# Refining a minibinder against a Roadblock/LC7 protein

The binder covers a mostly helical surface on a Roadblock/LC7 domain-containing protein from an unclassified Sphingomonas. Methionine, leucine, tyrosine, alanine and cysteine give this surface a hydrophobic patch, with arginines and acidic residues nearby. The 91-residue minibinder meets it with its second and third helices and adjoining loops.

Target sequence: MSLRIREIADGLGSRLRVTAEDRHAGSLVILERGDLSNGTRALLDRYGAEVLRAFLMAARLSLSGGLPDEIVGGPFATQFRLVVDPVVNLALTQDGGLVALDIPASLWDRLYAELCLISAHTSEGLRASTRPTRYN

Starting binder: MFKKVFKKLRKIIKKHGSDDSKVIEQLLDQLEKQGKLLLSKEQQIQFFRILKTVVEVFFEDDDGELSDEDRKDFNEIDKELDEIIEELEED

Predicted complex (target, then binder):
């Protein structure tokens, strides 16, 4: 049983808690904005976390726009969207929009790095699945 | 220049554990390939800024004290990444 919690911050008041939980049925990643009172928590399984990691790199490299939304199915069905107006952020939605989490661009690099570490650690207890799902 | 930085990163990742190295080696392989073929100059700058952050987070995640050798390795990589970014910004 393994639990890893990290909080990342941009120094401007934005905070994101990134929790990795190893469960019998597989790993979970839990994202929660620590600087907002809405208490929204987004849950991703291992595949969803890998898609998010790849999407963050793609978004970071495509700030001029034109990045298609990414959709992940399964028990934690999720849509990732690059939003550039009014401010640049990554919009993550689940449950038809009932779960909505905005990740400001100032947190993307650290979130990406934390997801790299989580992927490295979870591969120790599961079948080797070390490939990021998408880069371009 | 990219090859030298990636070689040092792979060395450091091996020190921190074999399971960590498998995932990071695959990530570095993909990043090296994409940076070589598909990225504009501006995108390469952003890519290396992300890589600086990955290196910083990996060193921060070391629960033990960093040895003098590990701190030297981190400083060397950080400096080389800064130099790469500076060269890209000048062109």
């Amino acid at each position: 049983m393994s639990l890893r919690i990290r909080e990342i911050a941009d120094g401007l008041g934005s905070r994101l808690r990134v929790t990795a939980e190893d469960r019998h049925a597989g790993s979970l990643v839990i994202l929660e904005r620590g600087d907002l009172s809405n208490g929204t928590r987004a849950l991703l399984d291992r595949y969803g976390a890998e898609v998010l990691r790849a999407f963050l790199m793609a978004a970071r490299l495509s700030l001029s726009g034109g990045l298609p939304d990414e959709i992940v199915g399964g028990p934690f069905a999720t849509q990732f969207r690059l939003v550039v107006d009014p401010v640049v952020n990554l919009a993550l939605t689940q449950d038809g929009g009932l779960v909505a989490l905005d990740i400001p661009a100032s947190l993307w690099d650290r979130l990406y790095a934390e997801l790299c570490l989580i992927s490295a650690h979870t591969s120790e207890g599961l079948r080797a699945s070390t490939r990021p799902t998408r880069y371009n | 220049m990219f090859k030298k930085v990636f070689k040092k990163l792979r060395k450091i990742i091996k020190k921190h554990g074999s399971d960590d190295s498998k995932v990071i080696e695959q990530l570095l392989d993909q990043l090296e390939k994409q940076g070589k073929l598909l990225l504009s100059k501006e995108q390469q700058i952003q890519f290396f800024r992300i890589l600086k952050t990955v290196v910083e987070v990996f060193f921060e995640d070391d629960d033990g004290e960093l040895s003098d050798e590990d701190r030297k390795d981190f400083n060397e990589i950080d400096k080389e990444l800064d130099e790469i970014i500076e060269e890209l910004e000048e062109d």

All structures and outcomes here are computed predictions, untested by experiment. Each mutant is made from, and compared with, the parent sequence, meaning the best design so far. Edited residues always belong to the binder, and the partners they touch belong to the target.

## 1. E60S

Glu60, in helix 3, forms a salt bridge with target Arg110. With E60S, the binder may well bind much as before, according to the prediction, and the parent sequence stays. Serine makes no lasting contact, so the bridge seems to add little, perhaps because water competes for both charges.

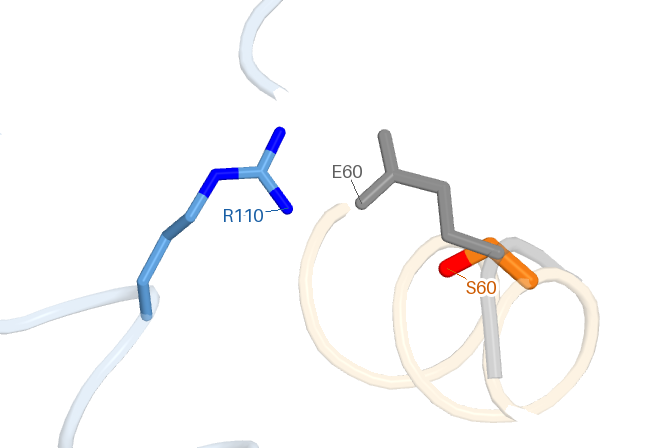
E60S, with the old side chain in gray, the new one in orange and target Arg110 in blue. Here and below, any dashes link polar atoms that lie close in one sampled model; the text follows the consensus of the predictions, so the two can differ.

## 2. Q30E

Gln30, in helix 2, has no stable partner on the target. Q30E is predicted to bind more tightly and is carried forward. Glu30 only grazes target Arg53, but a negative charge near that arginine plausibly helps. Elsewhere, binder Glu60 gains packing against Arg134, and binder Gln46 loses its packing against Arg60.

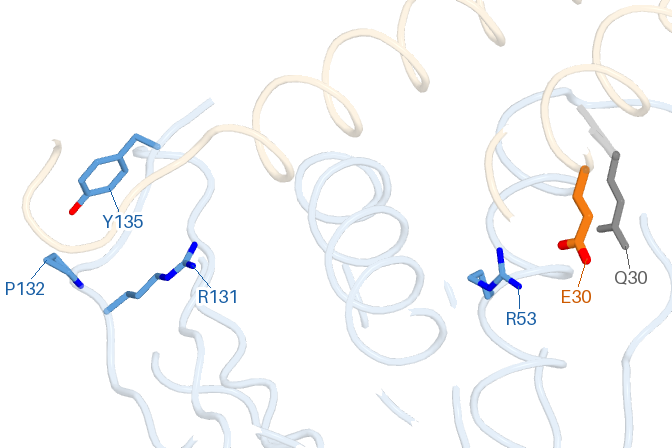
Q30E with target Arg53, Arg131, Pro132 and Tyr135.

## 3. D20M, Q46W, D61Y

Loop residue Asp20 hydrogen-bonds to target His121 and lies near the like-charged Glu124. Gln46, in helix 3, hydrogen-bonds to Arg60, while loop residue Asp61 has no lasting contact in this parent sequence. The prediction flags a possible affinity loss.

Met20 rests against Leu117 and His121, and Trp46 against Arg60. Tyr61 touches Arg4, Leu117 and His121, hydrogen-bonding to the histidine. The added packing may not repay the two original hydrogen bonds, though no single edit can be blamed.

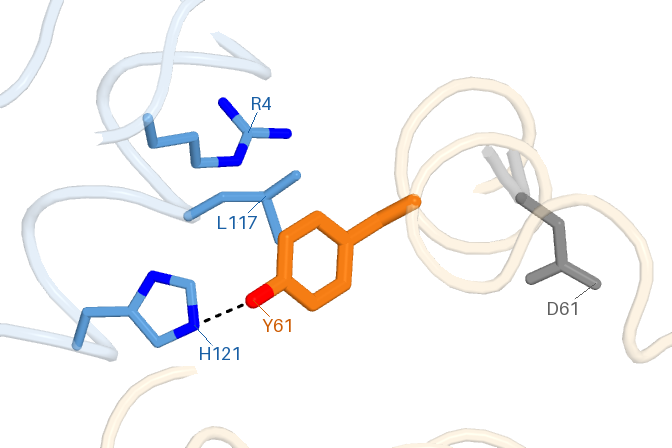
D61Y with target Arg4, Leu117 and His121, the old binder overlaid on the new pose.

## 4. Q46H, I50Y, F58I

Along helix 3, Gln46 bonds to target Arg60, Ile50 nestles among Met57, Arg60 and Tyr112, and Phe58 lies against Leu117. Together, these edits make predicted binding much weaker.

His46 meets Arg60 and Leu63. Tyr50 keeps isoleucine's partners and adds Asp109 and Leu56, bonding to the latter's backbone, while Ile58 scarcely reaches Leu117. Crowding at position 50 and thinner packing at 58 could both contribute.

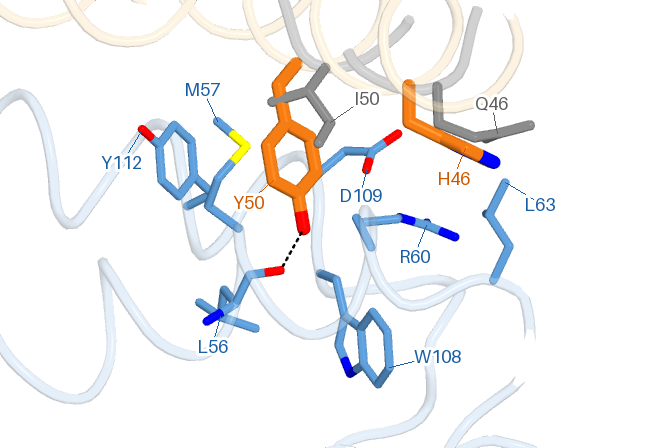
I50Y and Q46H with target residues including Leu56, Met57, Arg60, Leu63 and Tyr112.

## 5. Q46N

This edit shortens the amide side chain that hydrogen-bonds to target Arg60. With Q46N, the binder is expected to bind about as well as before, and the parent sequence stands. Asn46 packs against Arg60 and bonds to both its side chain and backbone, and binder Gln34 picks up Met57. These extra contacts bring no clear benefit.

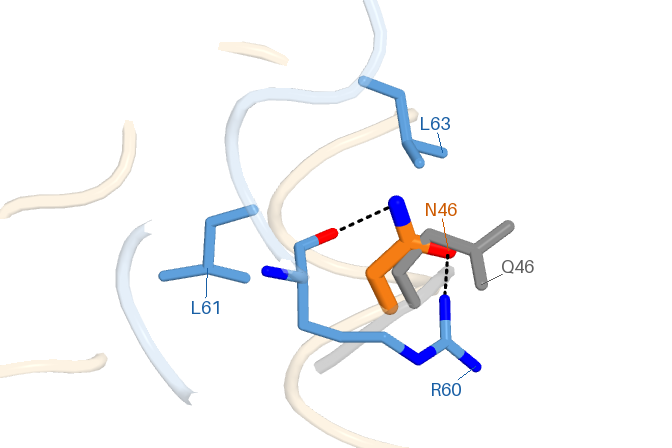
Q46N with target Arg60, Leu61 and Leu63.

## 6. L31Y, F58L, E60I

Leu31, in helix 2, touches target Tyr112, Phe58 touches Leu117, and Glu60 forms salt bridges with Arg110 and Arg134. As modelled, this mutant is probably looser than the parent sequence.

Tyr31 finds no stable partner, Leu58 retains Leu117, and Ile60 merely brushes Arg134. The binder shifts, its Leu27 trading Cys116 for Tyr112 and its Val57 leaving Leu117. Since Glu60 was dispensable in the starting design, disturbed hydrophobic packing seems the likelier cause.

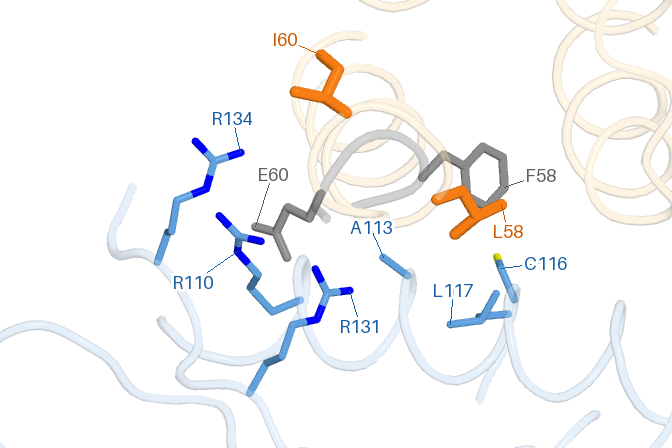
E60I and F58L with target residues including Arg110, Cys116, Leu117 and Arg134.

## 7. R49Q

Arg49, in helix 3, lightly touches target Arg60 and Asp109. R49Q registers as a possible no-op for predicted affinity and is not kept. Gln49 hydrogen-bonds to Arg60 and removes a positive charge near it, but binder Glu60 loses its packing against Arg134. These small effects may cancel.

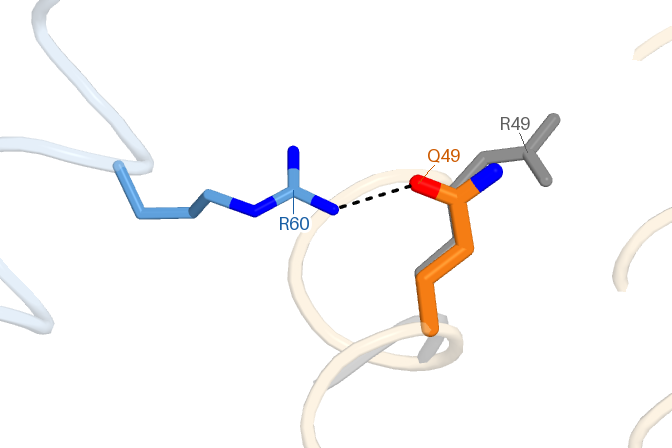
R49Q with target Arg60.

## 8. D20E, L38F, F58R

Asp20 bonds to target His121, loop residue Leu38 grazes Leu61, and Phe58 rests on Leu117. The three edits make computed binding weaker.

The binder changes position, and neither Glu20 nor Phe38 holds a contact. Arg58 still lies against Leu117, but a charge beside that nonpolar side chain may be costly, as may the lost bond to His121.

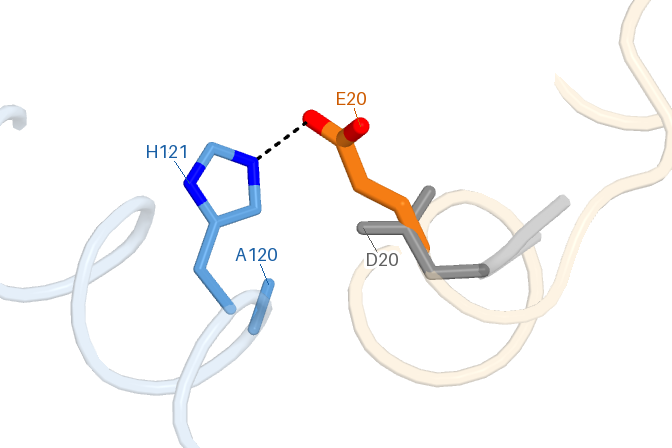
D20E with target Ala120 and His121, the old binder overlaid on the new pose.

## 9. D20A, I50M, E56K

Asp20 holds target His121, Ile50 sits among Met57, Arg60 and Tyr112, and Glu56, in helix 3, brushes Arg110. With these edits, the modelled binder may well bind less avidly.

Ala20 and Lys56 have no lasting partners, while Met50 keeps isoleucine's and adds Asp109. Binder Glu60 also loses its bridge to Arg110. Lost polar contacts and a more flexible side chain at 50 are both plausible causes.

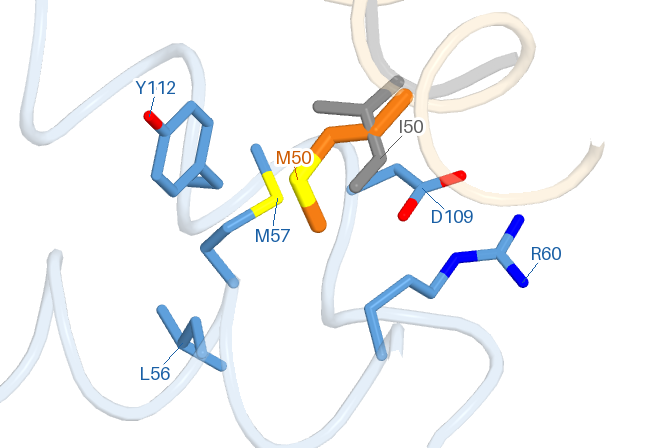
I50M with target Leu56, Met57, Arg60, Asp109 and Tyr112.

## 10. Q43L, Q46W, F58L

In helix 3, Gln43 just reaches target Leu61, Gln46 bonds to Arg60, and Phe58 meets Leu117. The prediction flags this mutant as probably far looser than the parent sequence.

Leu43 packs against Leu61 and Trp46 against Met57 and Arg60, but Leu58 hardly reaches Leu117. The binder moves, its Leu31 leaving Tyr112 and its Phe47 leaving Met57. The bulky tryptophan may displace existing packing, although it is not tested alone.

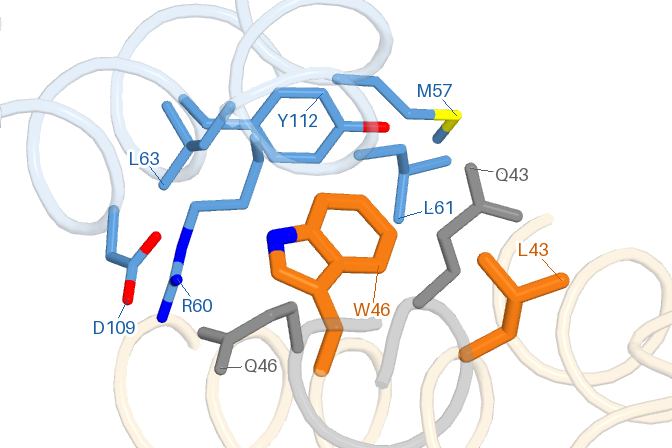
Q46W and Q43L with target residues including Met57, Arg60 and Leu61.

## 11. G17A

Gly17 lies in a loop, without a stable target contact. The forecast for G17A is little change in affinity, so the parent sequence stays. Ala17 finds no partner either, which probably explains the indifference, though binder Glu60 loses its packing against Arg134.

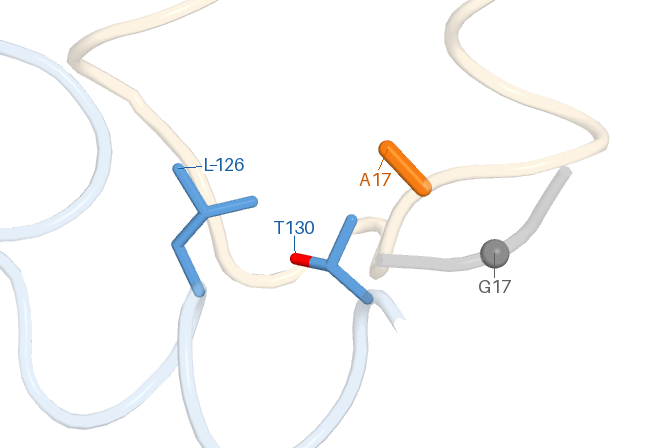
G17A with target Leu126 and Thr130, the old binder overlaid on the new pose.

## 12. D19P, V23G, Q46N

Loop residue Asp19 grazes target Glu124, Val23 in helix 2 rests on Ala120, and Gln46 bonds to Arg60. These edits make predicted binding stronger, and all three are carried forward.

Pro19 and Gly23 only brush the same partners, while Asn46 again packs against Arg60 and bonds to its side chain and backbone. Q46N alone was neutral, so the gain probably needs at least one of the other edits. Proline removes a negative charge near Glu124 and may stiffen the loop, and glycine may let helix 2 approach more closely.

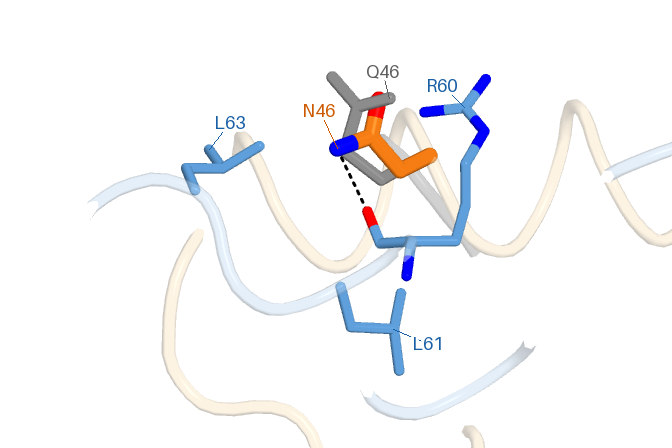
Q46N in this mutant, with target Arg60, Leu61 and Leu63.

## 13. L27I

Leu27, in helix 2, lies against target Cys116. With L27I, the binder is predicted to bind more avidly, and this becomes the parent sequence.

Ile27 keeps Cys116, while binder Gln26 gains a hydrogen bond to Ser123 and binder Val57 reaches Glu114. The close approach of like charges between binder Asp20 and Glu124 disappears, as do bonds from binder Glu56 to Arg110 and Glu60 to Arg131. Branching nearer the backbone may subtly improve how the helix sits.

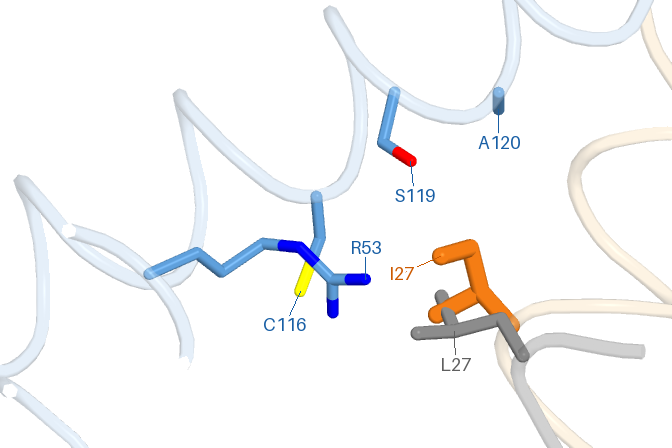
L27I with target Arg53, Cys116, Ser119 and Ala120.

## 14. F47Q

Phe47, in helix 3, packs against target Met57. As computed, F47Q is probably looser than the parent sequence. Gln47 only skims Leu61, and binder Gln26 loses its bond to Ser123. Aromatic rings pair well with methionine, and a polar amide is probably a poor substitute.

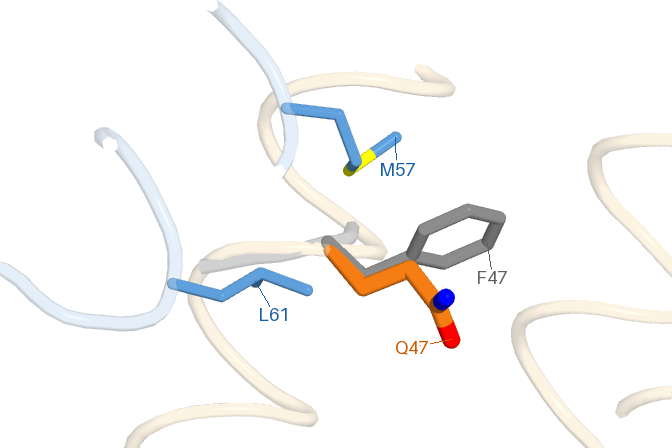
F47Q with target Met57 and Leu61.

## 15. R49Q, I50V, V57A

Arg49 lies near the like-charged target Arg60, Ile50 touches Met57, Arg60 and Tyr112, and Val57, also in helix 3, touches Arg110, Ala113, Glu114 and Leu117. The prediction suggests no real change in affinity, and the edits are not kept.

Gln49 bonds to Arg60, Val50 retains all three partners, and Ala57 just reaches Ala113 and Leu117. Binder Gln34 loses Met57 and binder Phe58 loses Cys116. Relief of charge repulsion may offset the thinner packing.

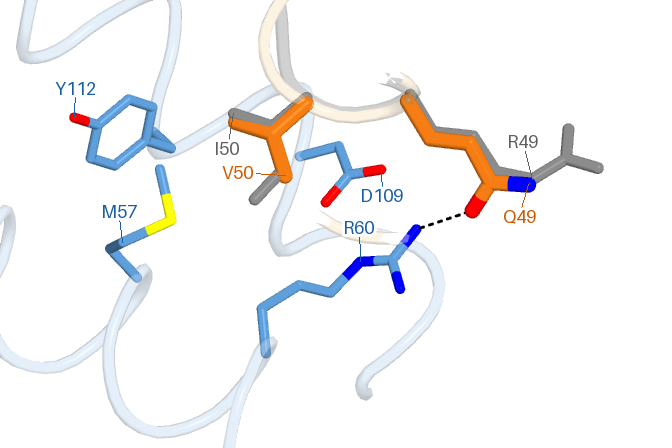
I50V and R49Q with target Met57, Arg60, Asp109 and Tyr112.

## 16. P19M, F47V, F58Q

Pro19 brushes target Glu124, Phe47 covers Met57, and Phe58 covers Cys116 and Leu117. These edits make modelled binding far weaker.

The binder shifts, with Met19 against Pro132 and Tyr135, Val47 against Leu61 and Gln58 against Leu117. Hydrogen bonds to target His121 and Ser123 vanish. Removing both rings probably loosens the hold of helix 3 on the hydrophobic patch.

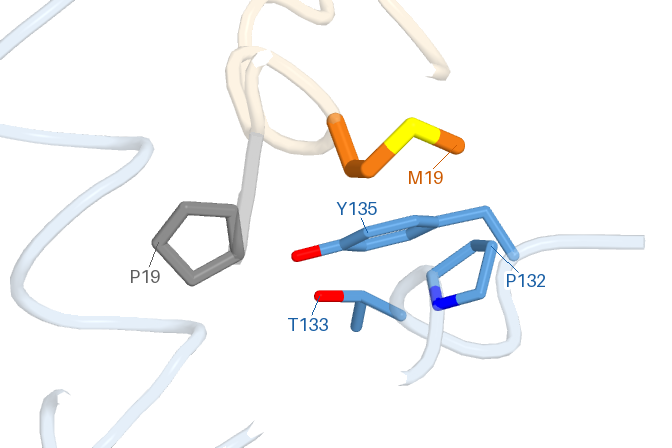
P19M with target Pro132, Thr133 and Tyr135, the old binder overlaid on the new pose.

## 17. D20Q, F47Q, I50F

Asp20 bonds to target His121 and touches Glu124, Phe47 meets Met57, and Ile50 meets Met57, Arg60 and Tyr112. With these edits, the binder is expected to bind far less avidly.

Gln20 grazes Leu117 and His121, Gln47 bonds to Arg60, and Phe50 adds Asp109 to isoleucine's partners. The binder moves, breaking the links from its Gln26 to Ser123, Glu30 to Arg53 and Leu31 to Tyr112. F47Q is unfavorable alone, and the other edits appear to deepen the loss.

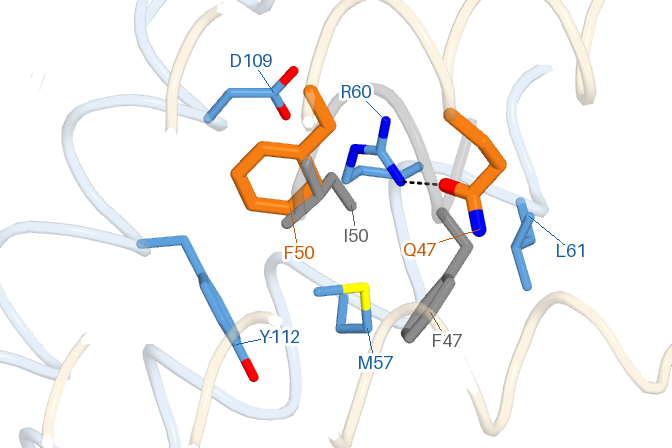
I50F and F47Q with target Met57, Arg60, Leu61, Asp109 and Tyr112.

## 18. D62E

Loop residue Asp62 forms a salt bridge with target Arg6. In predicted binding, D62E is probably indistinguishable from the parent sequence, and it is not kept. Glu62 has no stable partner, but binder Asp61 gains a hydrogen bond to His121, which may compensate.

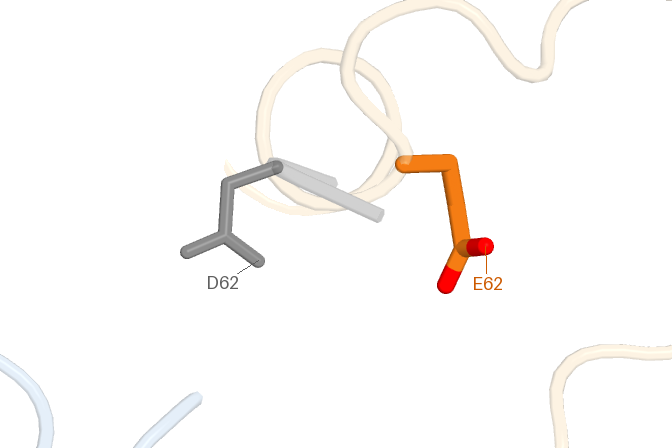
D62E, the old binder overlaid on the new pose, with no target residue near enough to draw.

## What this target wants from a binder

The best design is mutant 13, which carries D19P, V23G, L27I, Q30E and Q46N. It is predicted to bind far better than the start, with a confidently modelled interface.

Final binder: MFKKVFKKLRKIIKKHGSPDSKGIEQILDELEKQGKLLLSKEQQINFFRILKTVVEVFFEDDDGELSDEDRKDFNEIDKELDEIIEELEED

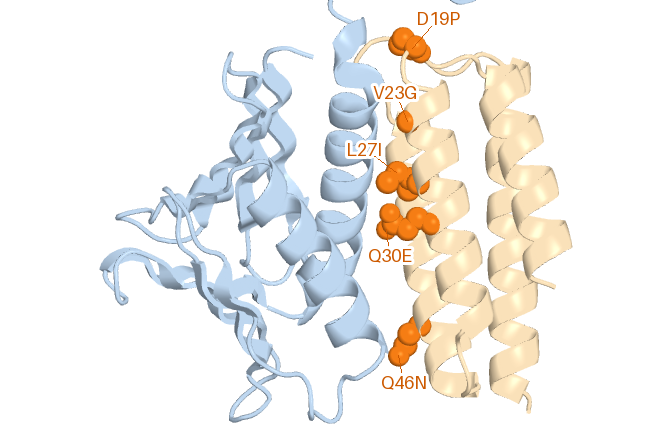
The final complex, with the target pale blue, the binder pale orange and side chains that differ from the start as orange spheres.

The predictions favor a closely fitted hydrophobic center. Binder Phe47 covers target Met57, a compact branched residue at 50 fits among Met57, Arg60 and Tyr112, and Phe58 covers Cys116 and Leu117. Binder Ile27, Leu31, Val54 and Val57 complete this face, with isoleucine preferred to leucine at 27.

Around it, they favor binder Glu30, which ends up in a salt bridge with target Arg53, and hydrogen bonds from Asp20 to His121, Gln26 to Ser123 and an amide at 46 to Arg60. Pro19 and Gly23 are supported only as a set with Asn46. The charged side chains at binder positions 49 and 60 appear replaceable, as does Asp62.

The predictions disfavor glutamine at 47. They also argue against replacing Asp20 or Phe58, or putting rings at 46 or 50, although that evidence comes only from combined edits. On this surface, preserving the fit of the two helices appears to matter more than adding contacts with larger side chains.